Designing a minibinder against a 4'-phosphopantetheinyl transferase

The starting design was a helical, 63-residue minibinder against a 4'-phosphopantetheinyl transferase superfamily protein from a Sphingobacteriaceae bacterium. All structures and binding effects here were computed, not measured.

Target sequence: MIHLEYINDELSLGMLNLQGFKAVNVLEEKREIERKGTLFLLKKMLNTESVELVYNELNRPFLKGRSEHISISHSHQWLAISIHNTVETGVDVELIREKVINIKHKFCCDAELEFAQNDIDKLTFLWCCKEAVYKAYGKKELEFKNIIVDSLDLKPRGEVNACIHFEDHIRNYKLMYRKFEGYFLALIAHEIR

Starting binder: MENLTPKEIFEILKQIVKNKDNLSDEQKEYRKYFQDKLSAERFSRLFYLYGRESYDLTLDIYD

In silico complex, binder last:
Amino acid sequence: MIHLEYINDELSLGMLNLQGFKAVNVLEEKREIERKGTLFLLKKMLNTESVELVYNELNRPFLKGRSEHISISHSHQWLAISIHNTVETGVDVELIREKVINIKHKFCCDAELEFAQNDIDKLTFLWCCKEAVYKAYGKKELEFKNIIVDSLDLKPRGEVNACIHFEDHIRNYKLMYRKFEGYFLALIAHEIR
Amino acid sequence: MENLTPKEIFEILKQIVKNKDNLSDEQKEYRKYFQDKLSAERFSRLFYLYGRESYDLTLDIYD
């Protein structure tokens, strides 16, 4: 099942449930199923029959011969792609799992630990936000503790601010997020100046 | 532990997660070493380079 959403004139989100792909491609490796699903979703989002997806040395995806910026995330049954016409974009989707509690101290700052405690919805939300910011920012030495997500009254969907404090850089982002079917998704809406 | 490349580390961790009920003593040592020494973000970045399930592998290693 495919879901296409135009966030605004510059930013779109596509989502694909891979369950149907896995059933038809049972003999293929998991990576190949994800690759086919990614290309299928890109072709639908770009309304084209031909797309050339390439990756740089940091494993960041881009579209050869096109100017749009993309971000790709996959978790279990779901594939998400964001496309931004003019600036870097970031999206992350993750299945909510209790095991995230075991690693919270490795990626959260103190304020985030106080906000989330052992709530796996909040912890998964934090991870998704940090991944989305990391993908949009693109510097290889950025760590998740350098990405600070504002505390909030977490709803099933909404907006949140996050900031990067890294070297001499301060960057601020507004993100959109949503919970669905036991997953969280976070998407960079825009950089805040 | 010796000087392992990021790709070698990724493959070792994937096998540890895949065979978690039948780990060799060497695999148990690798799991403990990486659990103690690497941040969750570093695992995620490593897995992202060599596998798209980096979050899930990160979670499963800290079992």

The binder sat on its third and fourth helices. On helix 3, Ala40 rested against target Ile103 and Lys106, and Ser44 against target Trp127. On helix 4, Tyr55 and Leu59 covered the area around target Val100, while Asp56 and Asp60 paired with target Arg97.

1. Lysine in place of Arg31 left predicted binding about the same. Neither side chain at this helix 2 position kept contact with the target, and the starting design remained the current lead.

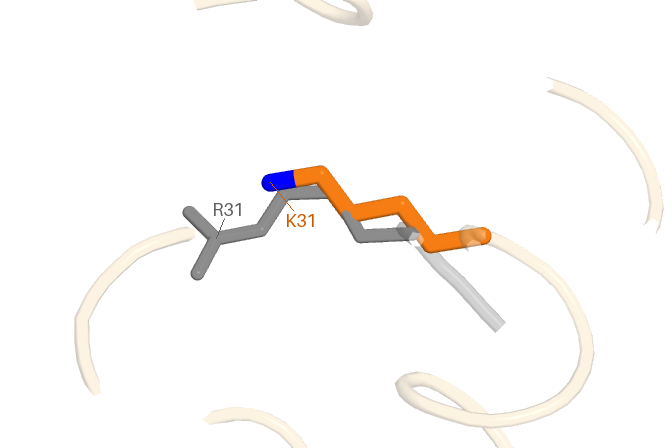
Lysine (orange) in place of Arg31 (gray), with no target residue, otherwise blue, near enough to draw. Only one of the repeated predictions is pictured each time, with dashes for its possible hydrogen bonds; the description keeps to bonds found in a majority of the models.

2. With lysine in place of Leu49, the calculation showed no real preference. This helix 3 position traded contact with target Leu58 for neighboring Asn59, apparently an even exchange, and the mutation was not kept.

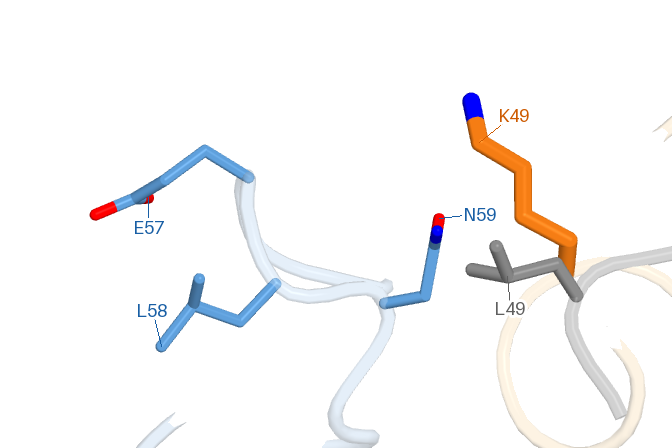
Lysine in place of Leu49, beside target Glu57, Leu58 and Asn59.

3. Threonine in place of Leu38, glutamate in place of Asp60 and aspartate in place of Tyr62 were strongly disfavored by the calculation. Leu38 had only grazed target Lys106, but Asp60 had formed salt bridges with target Arg97 and Lys99, and Tyr62 had covered target Ile103 and Lys106. The variant could not be placed reliably, and no single mutation could be blamed.

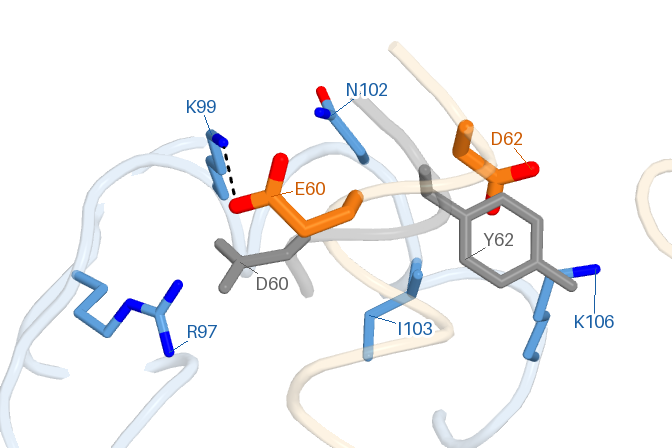
Aspartate in place of Tyr62 and glutamate in place of Asp60, near target Arg97, Lys99, Ile103 and Lys106.

4. Leucine in place of Ala40 made predicted binding stronger. Where alanine had touched target Ile103 and Lys106, leucine reached Lys106, Phe107, Phe144 and Lys145, probably filling this partly aromatic patch better. The binder shifted: its Phe34 and Leu38 backbones hydrogen-bonded to target Lys106, and its Phe43 met target Trp127, although contacts with target Leu58 and His76 were lost. This variant became the current lead.

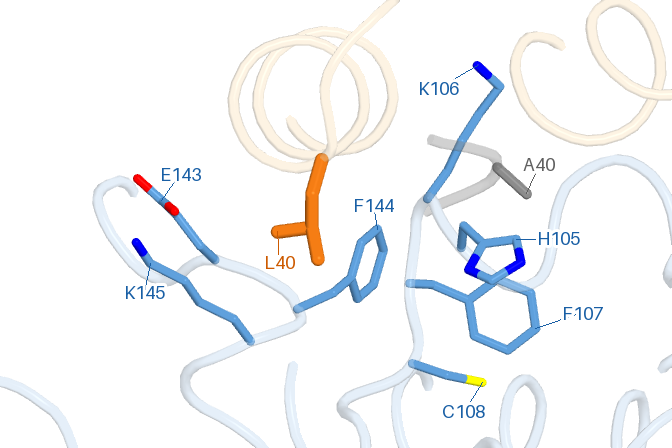
Leucine in place of Ala40, overlaid in the new pose, with target Lys106, Phe107, Phe144 and Lys145.

5. Predicted binding was much weaker with arginine in place of Thr58. The helix 4 threonine had rested against target Lys106, and the variant found no dependable pose. A long, positive side chain may have crowded and repelled that lysine.

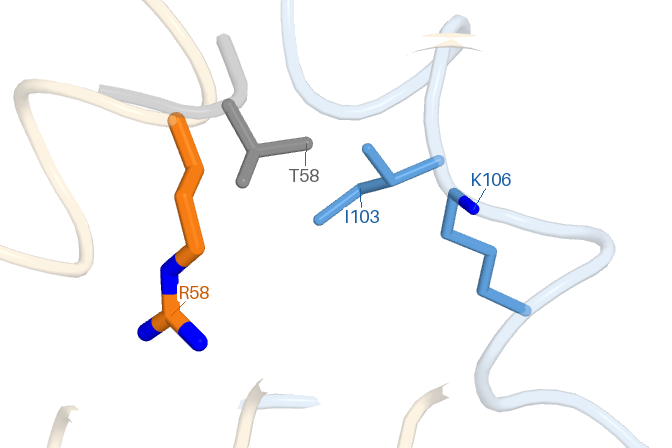
Arginine in place of Thr58, beside target Ile103 and Lys106.

6. Methionine in place of the binder's Tyr55 was heavily disfavored by the calculation. The ring had lain against target Glu94, Ile103 and Trp127; methionine exchanged Ile103 for Thr124. The binder moved and lost its backbone bonds to target Lys106, suggesting that the rigid ring had held it in position.

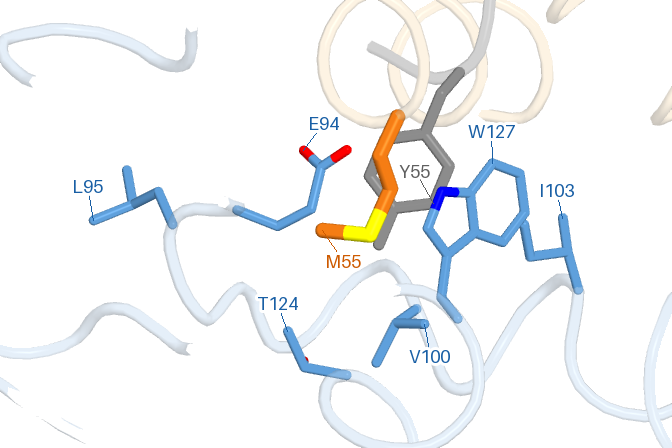
Methionine in place of Tyr55, among target Glu94, Ile103, Thr124 and Trp127.

7. Glutamine in place of Leu38, methionine in place of Phe43 and alanine in place of Tyr55 gave far weaker predicted binding. Both rings had contacted target Trp127, and no trustworthy pose emerged. Lost aromatic packing was a plausible cause, though the mutations' effects could not be separated.

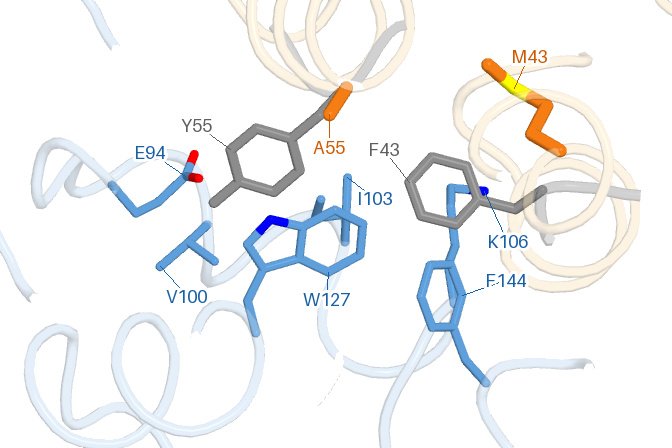
Methionine in place of Phe43 and alanine in place of Tyr55, overlaid on the earlier pose near target Ile103, Trp127 and Phe144.

8. A variant with aspartate in place of Leu38, glutamine in place of Thr58 and threonine in place of Asp60 was strongly disfavored by the calculation. Leu38 and Thr58 had engaged target Lys106, and Asp60 had paired with target Arg97. Without a reliable structure, it was unclear which mutation mattered.

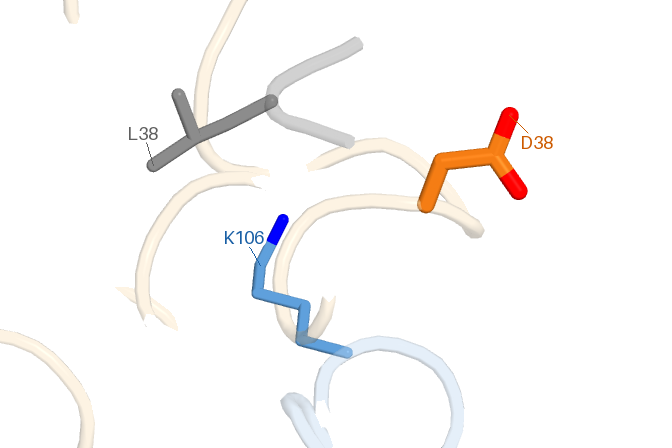
Aspartate in place of Leu38, overlaid on the earlier pose beside target Lys106.

9. Methionine in place of Leu38 weakened predicted binding. This loop position lost its backbone bond to target Lys106, as did Phe34, and Phe43 left target Trp127 and Phe144 as the binder shifted. Leucine may therefore have served mainly to shape the loop.

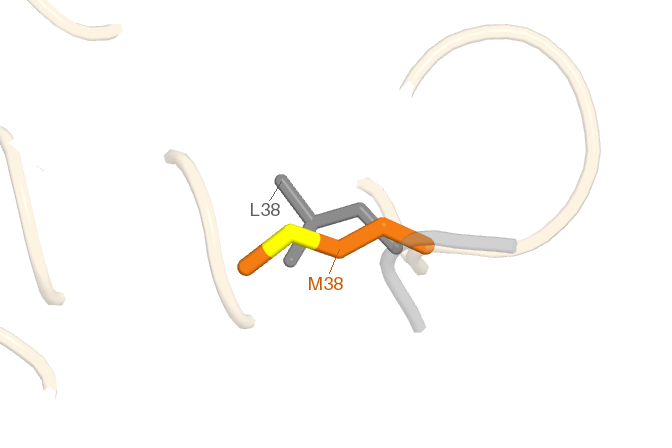
Methionine in place of Leu38, overlaid in the new pose, with no target residue in range.

10. Combining asparagine in place of Leu40, tyrosine in place of Phe43 and histidine in place of Tyr62 made predicted binding much weaker. Positions 40 and 43 retained only target Lys106, giving up Phe107, Trp127, Phe144 and Lys145, while position 62 lost target Ile103. The collective loss of nonpolar contact was the likely cost.

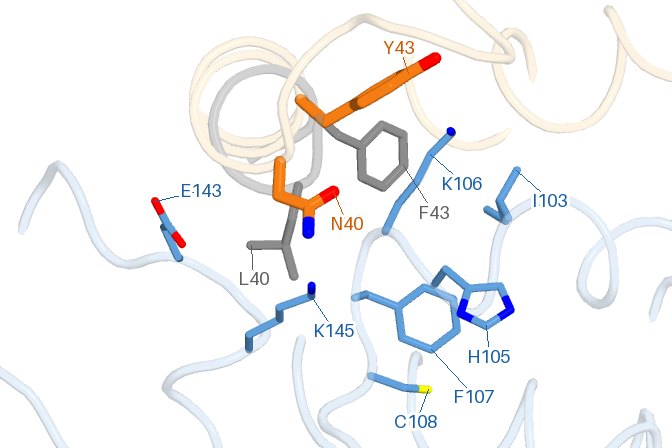
Asparagine in place of Leu40 and tyrosine in place of Phe43, near target Lys106, Phe107 and Lys145.

11. Asparagine in place of Arg52 was sharply disfavored by the calculation. From helix 4, arginine had formed salt bridges with target Asp92, Glu94 and Glu131 and hydrogen bonds to the backbone of His74 and Val93. Asparagine merely brushed target Glu34 and His74 in a shifted pose, presumably lacking the reach and charge for this acidic cluster.

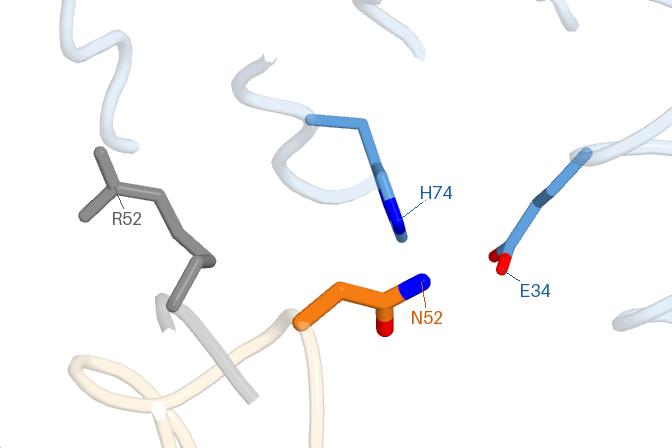
Asparagine in place of Arg52, overlaid in the new pose, near target Glu34 and His74.

12. With histidine in place of Phe47, predicted binding was much stronger. The new ring on helix 3 kept the old contacts with target Trp127, Glu131, Tyr134 and Phe144 and added a hydrogen bond to Glu131. It probably gave that carboxylate a polar partner while still fitting the aromatic surroundings. The mutation joined Leu40 in the current lead.

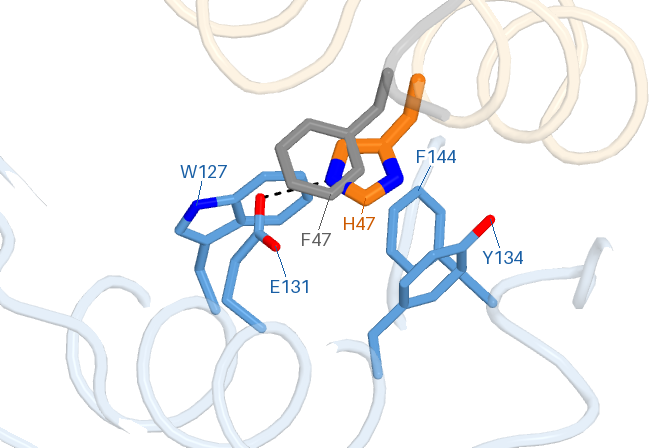
Histidine in place of Phe47, among target Trp127, Glu131, Tyr134 and Phe144.

13. Phenylalanine in place of Leu38, alanine in place of Leu40 and aspartate in place of Tyr55 left predicted binding far weaker. No credible pose remained. The variant altered the loop at target Lys106, undid the helpful leucine and put an acid where tyrosine had touched target Glu94; any of these could have contributed.

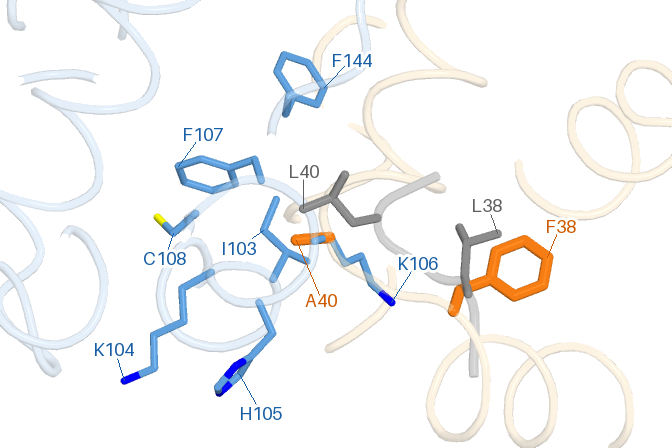
Alanine in place of Leu40 and phenylalanine in place of Leu38, overlaid on the earlier pose near target Lys106, Phe107 and Phe144.

14. Glutamate in place of Tyr48 made little difference to predicted binding. Tyrosine had leaned on target Glu141 from helix 3; glutamate hydrogen-bonded to that residue's backbone and touched target Lys140. Binder Arg45 lost its salt bridge to Glu141, perhaps cancelling the gain, and Tyr48 stayed.

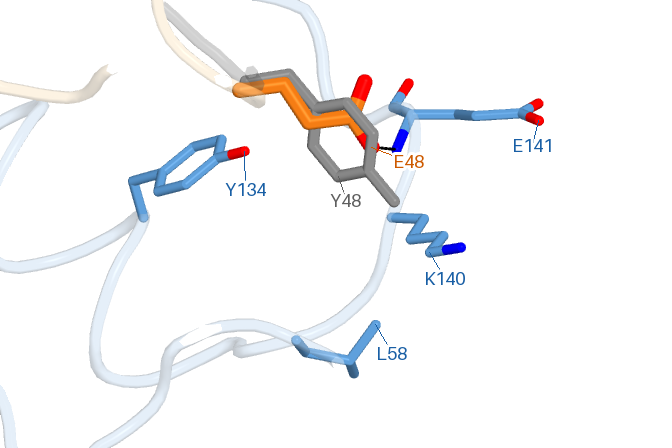
Glutamate in place of Tyr48, near target Leu58, Tyr134, Lys140 and Glu141.

15. Aspartate in place of Glu2, lysine in place of Arg52 and isoleucine in place of Leu59 were together favored by the calculation. Position 2 made no lasting contact, and position 59 kept the same neighbors. Lysine preserved the links to target His74 and Glu94, adding a salt bridge to Asp92 and hydrogen bonds to Ser73 and the Val93 backbone. That might explain the gain, but no variant isolated it. All three mutations entered the current lead.

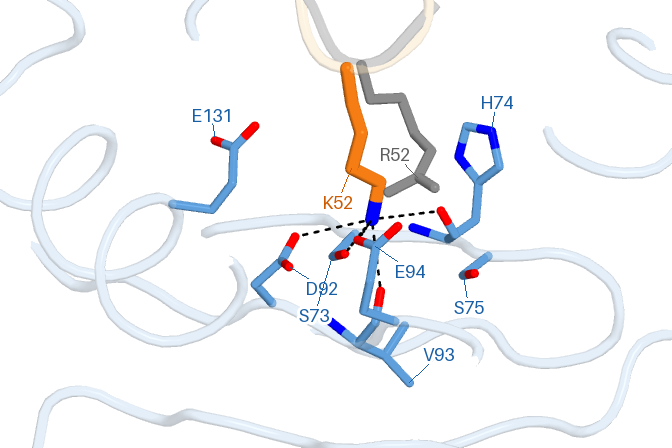
Lysine in place of Arg52, among target Ser73, His74, Asp92, Val93 and Glu94.

16. Glutamate in place of Phe34 produced much weaker predicted binding. This helix 2 position lost its backbone bond to target Lys106, and Leu40 lost target Phe107. Since the bond came from the backbone, the ring's role was probably indirect, supporting the local fold.

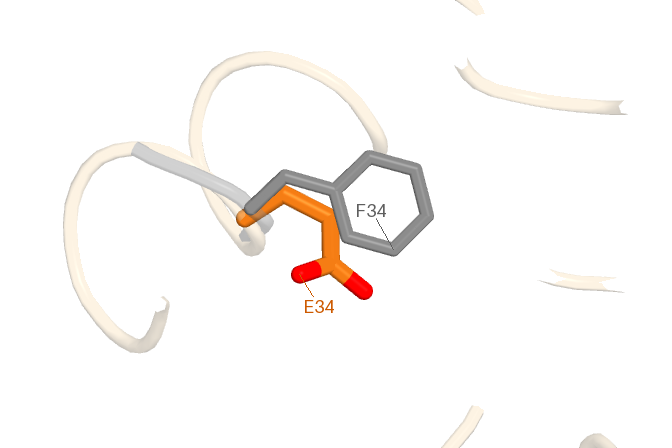
Glutamate in place of Phe34, overlaid in the new pose, with no target residue in range.

The best design was variant 15, carrying Asp2, Leu40, His47, Lys52 and Ile59, with far stronger predicted binding than the start.

Final binder: MDNLTPKEIFEILKQIVKNKDNLSDEQKEYRKYFQDKLSLERFSRLHYLYGKESYDLTIDIYD

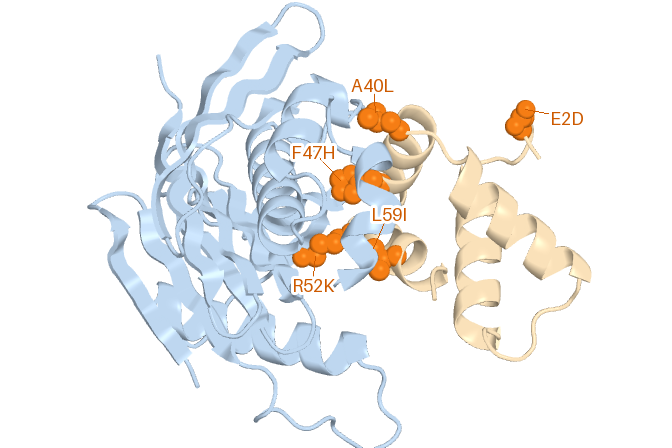
The final complex, with the target pale blue, the binder pale orange and mutated side chains as orange spheres.

For this target, the predictions favor a binder with a sizeable nonpolar residue at 40 against target Phe107, a hydrogen-bonding ring at 47 beside target Glu131, and a long, positive side chain at 52 reaching target Asp92 and Glu94. They also favor an aromatic ring at 55 against target Trp127. Binder Phe43 and Tyr62, an aliphatic residue at 59 and the Asp60 salt bridge to target Arg97 rounded out the modelled interface, though none was tested alone.

The calculation tolerated the mutations tried at binder positions 31, 48 and 49. It argues against arginine at 58, a short neutral residue at 52, and replacing Phe34 or Leu38, whose backbones held target Lys106.